Mutating a minibinder against a Stage 0 sporulation protein A homolog

The target, a bacterial Stage 0 sporulation protein A homolog or one domain of it: MKNDTNSLIIIVEDSPEDYDTTIRAFKKVGMNNKVIRFEMGDECLDYLFGRGKFEGEKILFPGLILLDLNLPGIDGREVLKIIKSDLNLKKIPVVVLTTSNDIRDIEKCYQLGANSYIQKPVGFEGFINAIIKLKEYWFEISILPKAP

The starting binder, 76 residues long: SMTLSEQIRYILQAGFSEKELKKLMAALKETYYASDEEGPKLKATVEKDGKEVVFEANKKEAKILILAALGELLNQ

This is the structural model for those sequences.
Amino acid sequence: MKNDTNSLIIIVEDSPEDYDTTIRAFKKVGMNNKVIRFEMGDECLDYLFGRGKFEGEKILFPGLILLDLNLPGIDGREVLKIIKSDLNLKKIPVVVLTTSNDIRDIEKCYQLGANSYIQKPVGFEGFINAIIKLKEYWFEISILPKAP
Amino acid sequence: SMTLSEQIRYILQAGFSEKELKKLMAALKETYYASDEEGPKLKATVEKDGKEVVFEANKKEAKILILAALGELLNQ
Repeated sequence: MKNDTNSLIIIVEDSPEDYDTTIRAFKKVGMNNKVIRFEMGDECLDYLFGRGKFEGEKILFPGLILLDLNLPGIDGREVLKIIKSDLNLKKIPVVVLTTSNDIRDIEKCYQLGANSYIQKPVGFEGFINAIIKLKEYWFEISILPKAP
Repeated sequence: SMTLSEQIRYILQAGFSEKELKKLMAALKETYYASDEEGPKLKATVEKDGKEVVFEANKKEAKILILAALGELLNQ
């Protein structure tokens, strides 16, 4: 099953360099999805819950969230927990970006409900490879959680 | 037999090849579709470096293990 070509991708990333690398990788692999970037986790949550400066706006439901765990302000792990604890938001696939090479930290991300992870630092070609595999295995990332 | 945490950690540290990860995901998908959300665990058997490795999971656990295997694939 192919990804919806109009599916929104949310990127929560405070690094301009990492964001630029991600966007360049999307273009290289032919992903033309609409992208919304947040530099702060609480801004992302306000969007998803339609609160704060997003109150009264029509919220476009994302098909994927790329979430950097190392965010200023609210901890990225707390953002992940909040999303995956909500009955409606938990259906959104979340791929986390982490600098940790500690297997226990990565295991905990899966326990919190992460759909996958990408270990930073990631170069342009590394991110292209990750995106190609996300597209190839989209069914496993997004569909397996659905009830029959 | 390994706990869910031990199984996740094993997938993360064992150094499965791309071919081995694809076979692991296929075996775990069979377990996923054959099992119940919090029901009895079913076995999924794969090879790692020519040795038999057995995973045990119900549907909820199999999903987590499939995602862990996919995560290793993404980071190769």

The binder's first helix lies against target Ile103, Ile106 and Glu107. Its third helix covers target Tyr110, the strand around Tyr117 and a largely hydrophobic patch including Leu134, Tyr137 and Ile141. All structures and outcomes here are predictions, with no measurements behind them. Each variant is made from and compared with the reference, the best design so far.

What would you expect Y33F to do to binding? Probably nothing, the prediction says. Binder position 33, in the second helix, makes no steady target contact with or without its hydroxyl.

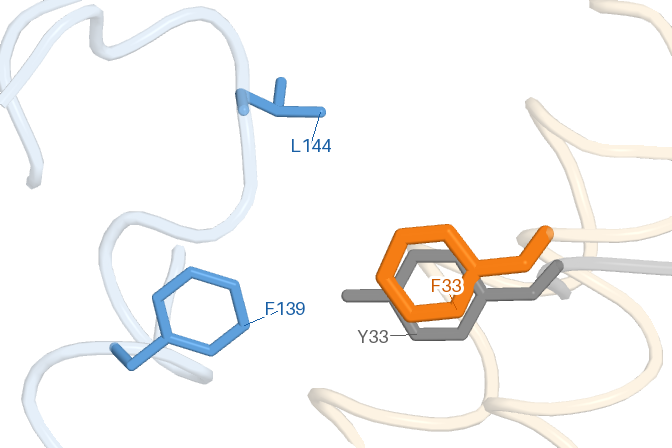
Y33F near target Phe139 and Leu144, with the old side chain gray, the new one orange and target residues blue. Each close-up shows one of several predicted models, with close polar atoms joined by dashes; some don't hold up in repeat predictions, and the text doesn't count them.

Does L73F hurt binding? No, it is predicted to be essentially neutral. This third-helix residue keeps its backbone hydrogen bond to target Lys133 and shifts its packing from target Tyr137 to that lysine, which also gains a salt bridge with binder Glu18.

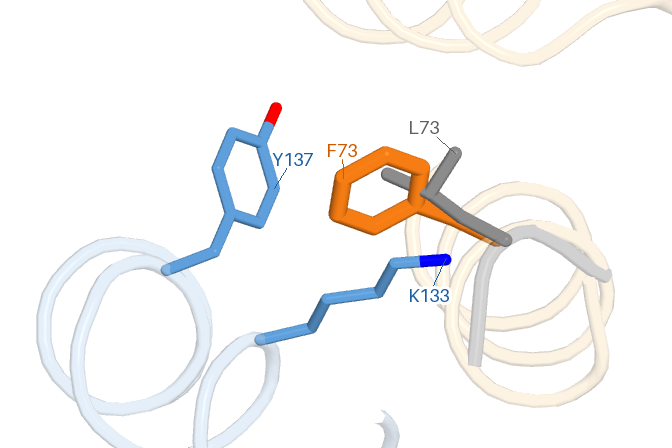
L73F beside target Lys133 and Tyr137.

Does Y33F+L74Y strengthen binding? No, predicted binding gets far weaker, and the binder cannot be placed reliably. In the reference, third-helix Leu74 rests against target Ala130, Lys133 and Leu134. Since Y33F alone is harmless, the bulkier tyrosine at 74 is the likely cause.

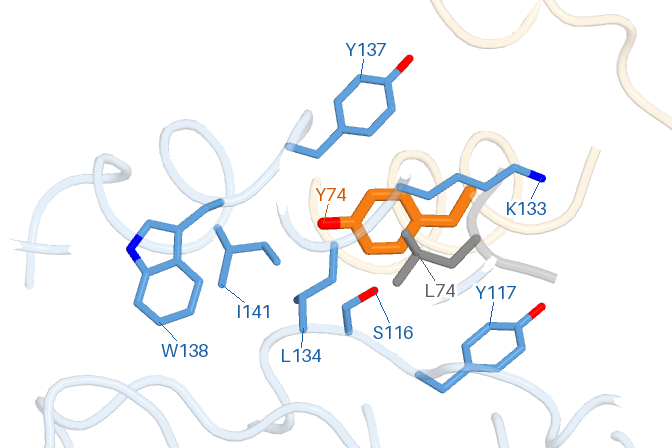
L74Y among target Lys133, Leu134 and Tyr137.

Does E18Y loosen the binder's hold? No, the modelled hold is about the same. Second-helix Glu18 only grazes target Lys133, and tyrosine instead hydrogen bonds to target Tyr137, without evident benefit.

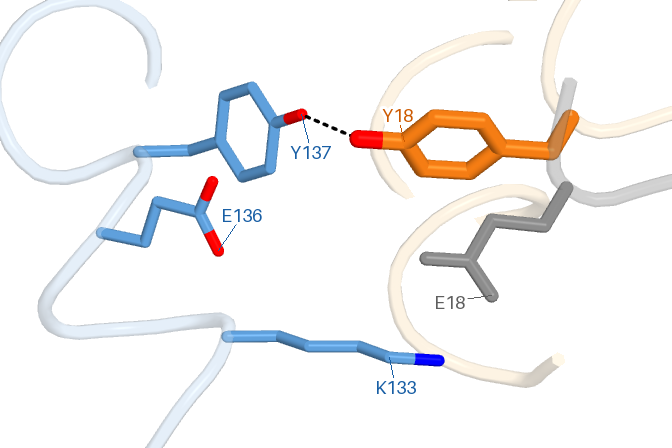
E18Y near target Lys133, Glu136 and Tyr137.

What should we expect from L12F+E72L? Weaker predicted binding. Binder Leu12 normally nestles against target Ile103, Ile106 and Glu107, while binder Glu72 hydrogen bonds to target Tyr117. Phenylalanine adds bulk and leucine's side chain cannot make that bond, but the variant's placement is uncertain and neither mutation can be singled out.

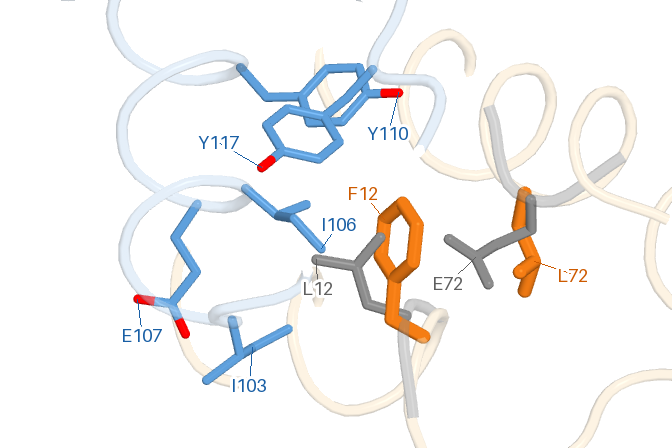
L12F+E72L with target Ile103, Ile106, Glu107 and Tyr117.

Would binding suffer with I66H? No, it is predicted to improve, and this variant becomes the reference. Third-helix Ile66 only brushes target Leu144, whereas histidine packs against it and hydrogen bonds to target Glu140. A polar ring plausibly suits this mixed surface. Elsewhere, binder Lys29 loses its salt bridge to that glutamate, binder Tyr33 gains a hydrogen bond to the backbone of target Pro145, and binder Arg9 approaches the like charge of target Arg104.

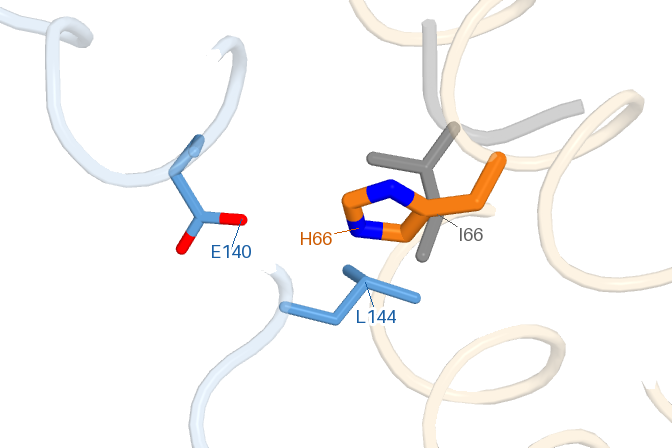
I66H beside target Glu140 and Leu144.

Does L67W+G71T make binding stronger? No, computed binding is far weaker, with no dependable arrangement of the complex. In the reference's third helix, Leu67 lies against target Tyr110 and Asn115, and Gly71 skims target Tyr110, Ser116 and Tyr117. Either larger side chain could push the helix away.

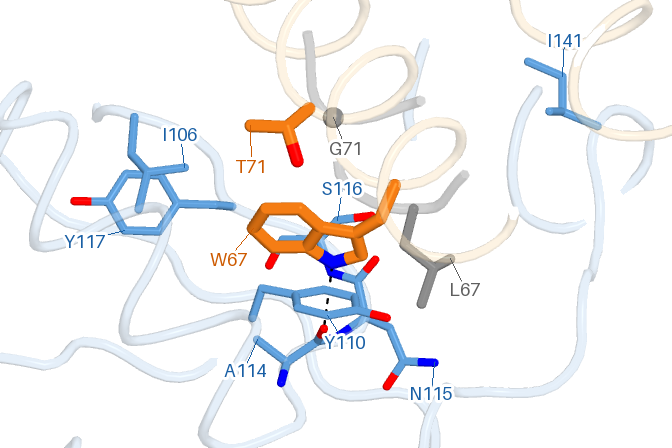
L67W+G71T facing target Tyr110, Asn115, Ser116 and Tyr117.

Does Y33D reduce how well the binder holds on? No, the predicted hold is essentially unaffected. Binder Tyr33 now lies along target Pro145, Lys146 and Ala147, hydrogen bonding to the backbone there. Aspartate gives up these contacts, which suggests that the target's tail contributes little.

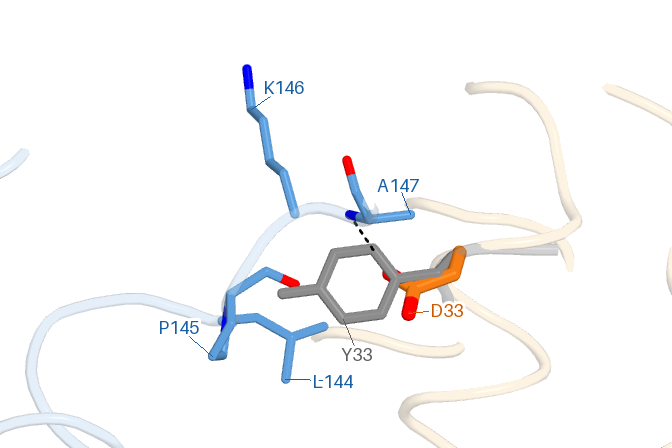
Y33D near target Pro145, Lys146 and Ala147.

What is M25I+L73V likely to do? It is predicted to strengthen binding, and both mutations join the reference. Second-helix Met25 has only a glancing contact with target Glu140, and isoleucine has no steady one. Binder Val73 keeps leucine's backbone hydrogen bond to target Lys133 and its packing against target Tyr137. The contacts do not explain the gain or show which mutation supplies it.

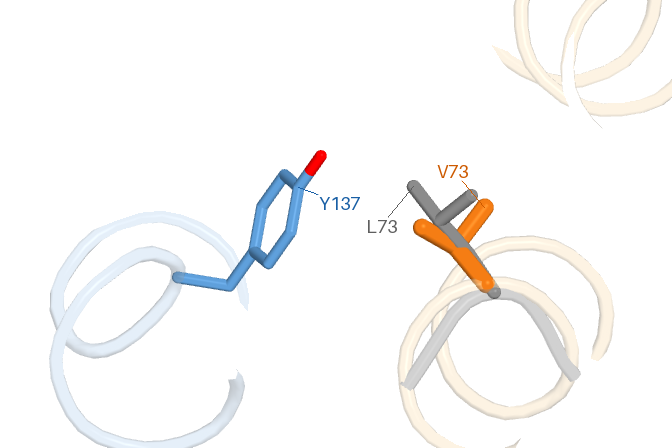
L73V beside target Tyr137.

Is E72D harmful to binding? Yes, predicted binding suffers. Third-helix Glu72 hydrogen bonds to target Tyr117, which aspartate hardly reaches. The charge is unchanged, so the shorter side chain is the likely problem.

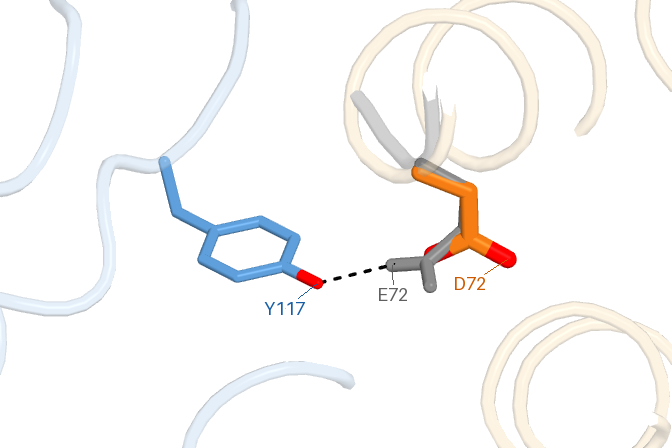
E72D beside target Tyr117.

Does L74Y alone strengthen binding? No, modelled binding gets far weaker. Binder Leu74 sits among target Ile118, Lys133, Leu134 and Tyr137, and tyrosine keeps these neighbours while adding target Ser116. However, binder Glu72 loses its hydrogen bond to target Tyr117, binder Asn75 stops packing there, and binder Arg9 leaves target Ile103. The larger, more polar ring seems to fit only by disturbing the wider interface.

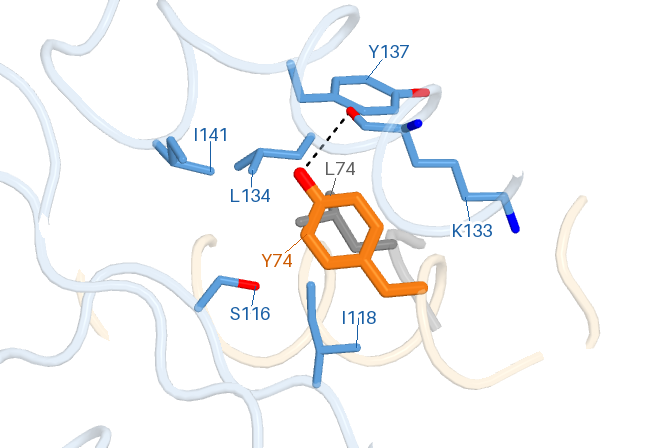
L74Y among target Ser116, Ile118, Leu134 and Tyr137.

Does A44V+L74I weaken the binder's grip? No, the computed grip is about the same. Binder position 44, on the first strand, has no steady target contact either way. Binder Ile74 retains only target Tyr137 of leucine's partners, but its similar size and hydrophobic character appear sufficient.

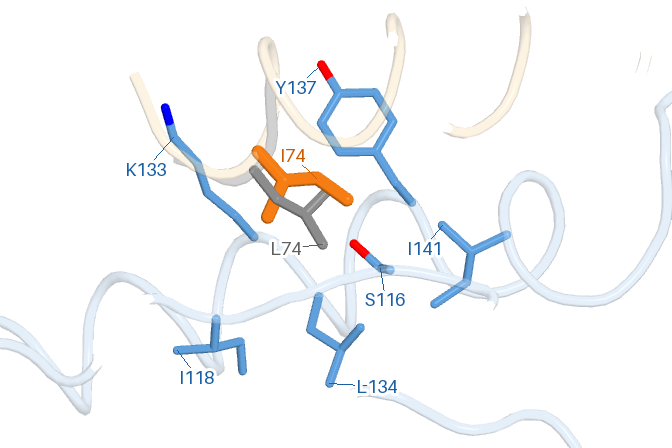
L74I among target Ile118, Lys133, Leu134 and Tyr137.

What would you expect of L67Y? Stronger predicted binding, so it joins the reference. Like leucine, binder Tyr67 packs against target Tyr110, Asn115 and Ile141, but it adds hydrogen bonds to that asparagine and to the isoleucine's backbone. Packing plus a polar tip apparently outweighs the hydrogen bonds lost from binder Ser5, Tyr33 and Glu72 to target Gln111, Pro145 and Tyr117, respectively.

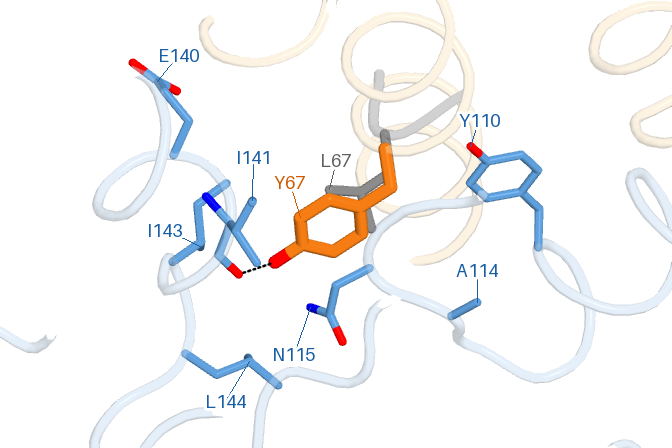
L67Y beside target Tyr110, Asn115 and Ile141.

Does L74E hurt binding? Yes, predicted binding suffers greatly. Binder Glu74 hydrogen bonds to target Ser116 and still touches Tyr137, but loses leucine's packing against target Ile118, Lys133 and Leu134. Binder Tyr67 also loses its bond to the target backbone. The new hydrogen bond probably cannot repay the cost of putting a charge in a hydrophobic pocket.

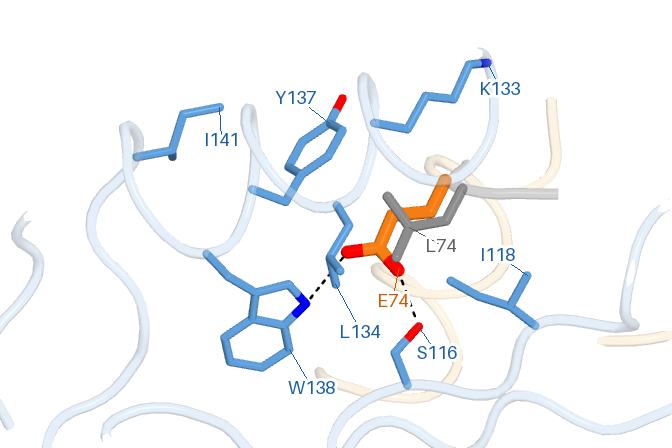
L74E among target Ser116, Ile118, Leu134 and Tyr137.

Does Y67V strengthen binding? No, it is expected to make binding far weaker. Valine still touches target Tyr110 and Asn115, but loses tyrosine's hydrogen bonds and all contact with target Ile141, presumably because it is short and nonpolar. Binder Ser5 and Glu72 regain their hydrogen bonds and binder Leu12 meets target Tyr117, without making up the loss.

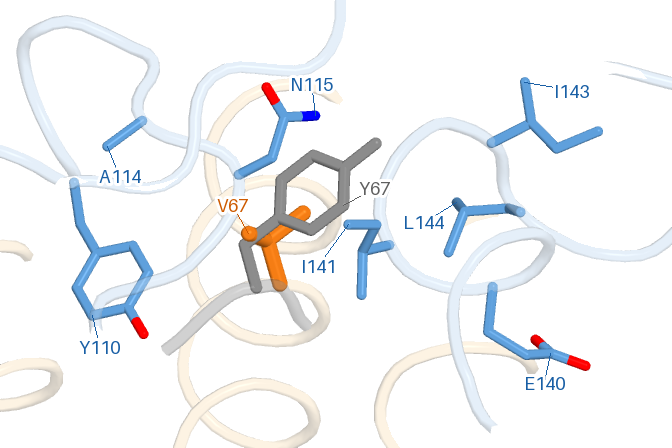
Y67V beside target Tyr110, Asn115 and Ile141.

Does V73I reduce the binder's hold? No, the predicted hold is about the same. Both side chains lean on target Tyr137. Binder Glu18 gains a hydrogen bond to that tyrosine, and binder Lys29 and Tyr33 engage target Pro145, while binder Tyr67 loses its bond to the target backbone. These changes may offset one another.

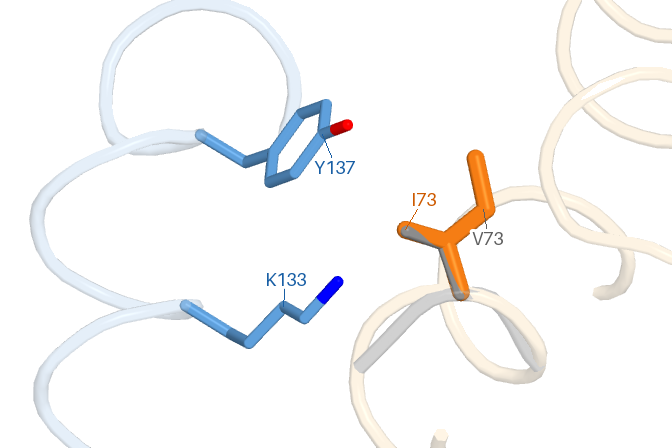
V73I near target Lys133 and Tyr137.

What should G71F do to binding? Weaken it greatly, according to the prediction, which finds no trustworthy placement for the binder. Binder Gly71 passes close to target Tyr110, Ser116 and Tyr117, so its sparse contacts probably reflect a tight approach with no room for a ring.

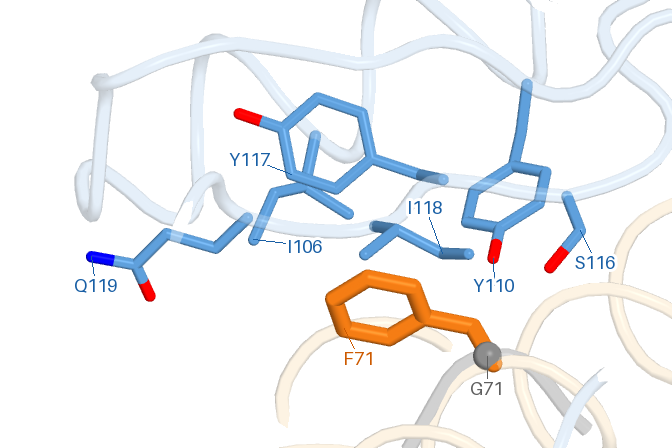
G71F facing target Tyr110, Ser116 and Tyr117.

The best design carries M25I+I66H+L67Y+L73V, has a confidently modelled interface and is predicted to bind far better than the start: SMTLSEQIRYILQAGFSEKELKKLIAALKETYYASDEEGPKLKATVEKDGKEVVFEANKKEAKILHYAALGEVLNQ

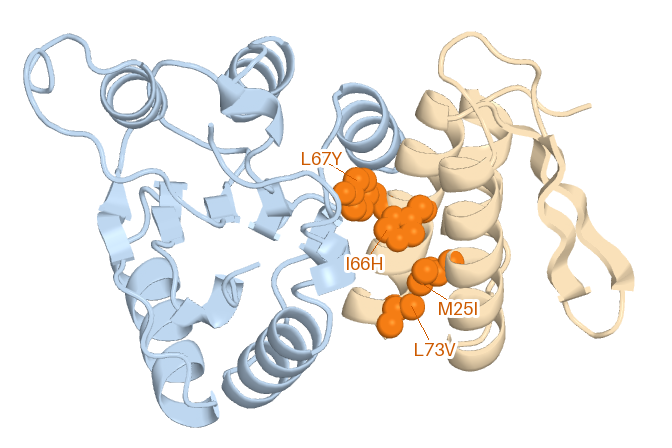
The final complex, with the target pale blue, the binder pale orange and side chains that differ from the start as orange spheres.

What does this target want from a binder? The predictions favor a closely seated third helix. That means tyrosine at 67 to combine packing with hydrogen bonds around target Asn115 and Ile141, glycine kept at 71, and a medium aliphatic side chain at 74 for the pocket by target Ile118 and Leu134. Histidine is favored at 66, although in the final model it rests against target Ile143 instead of its earlier partners. Valine or isoleucine suits 73 alongside binder Ile25, and glutamate is preferred to aspartate at 72, even though its hydrogen bond does not persist.

The modelled interface also rests on binder Ile8, Arg9 and Leu12 against the target helix around Glu107, binder Leu70 against target Tyr137 and Ile141, and binder Asn75 bonding to the target strand's backbone, though none is mutated alone. The predictions argue against bulk at binder position 71, tyrosine or a negative charge at 74, and a short nonpolar side chain at 67.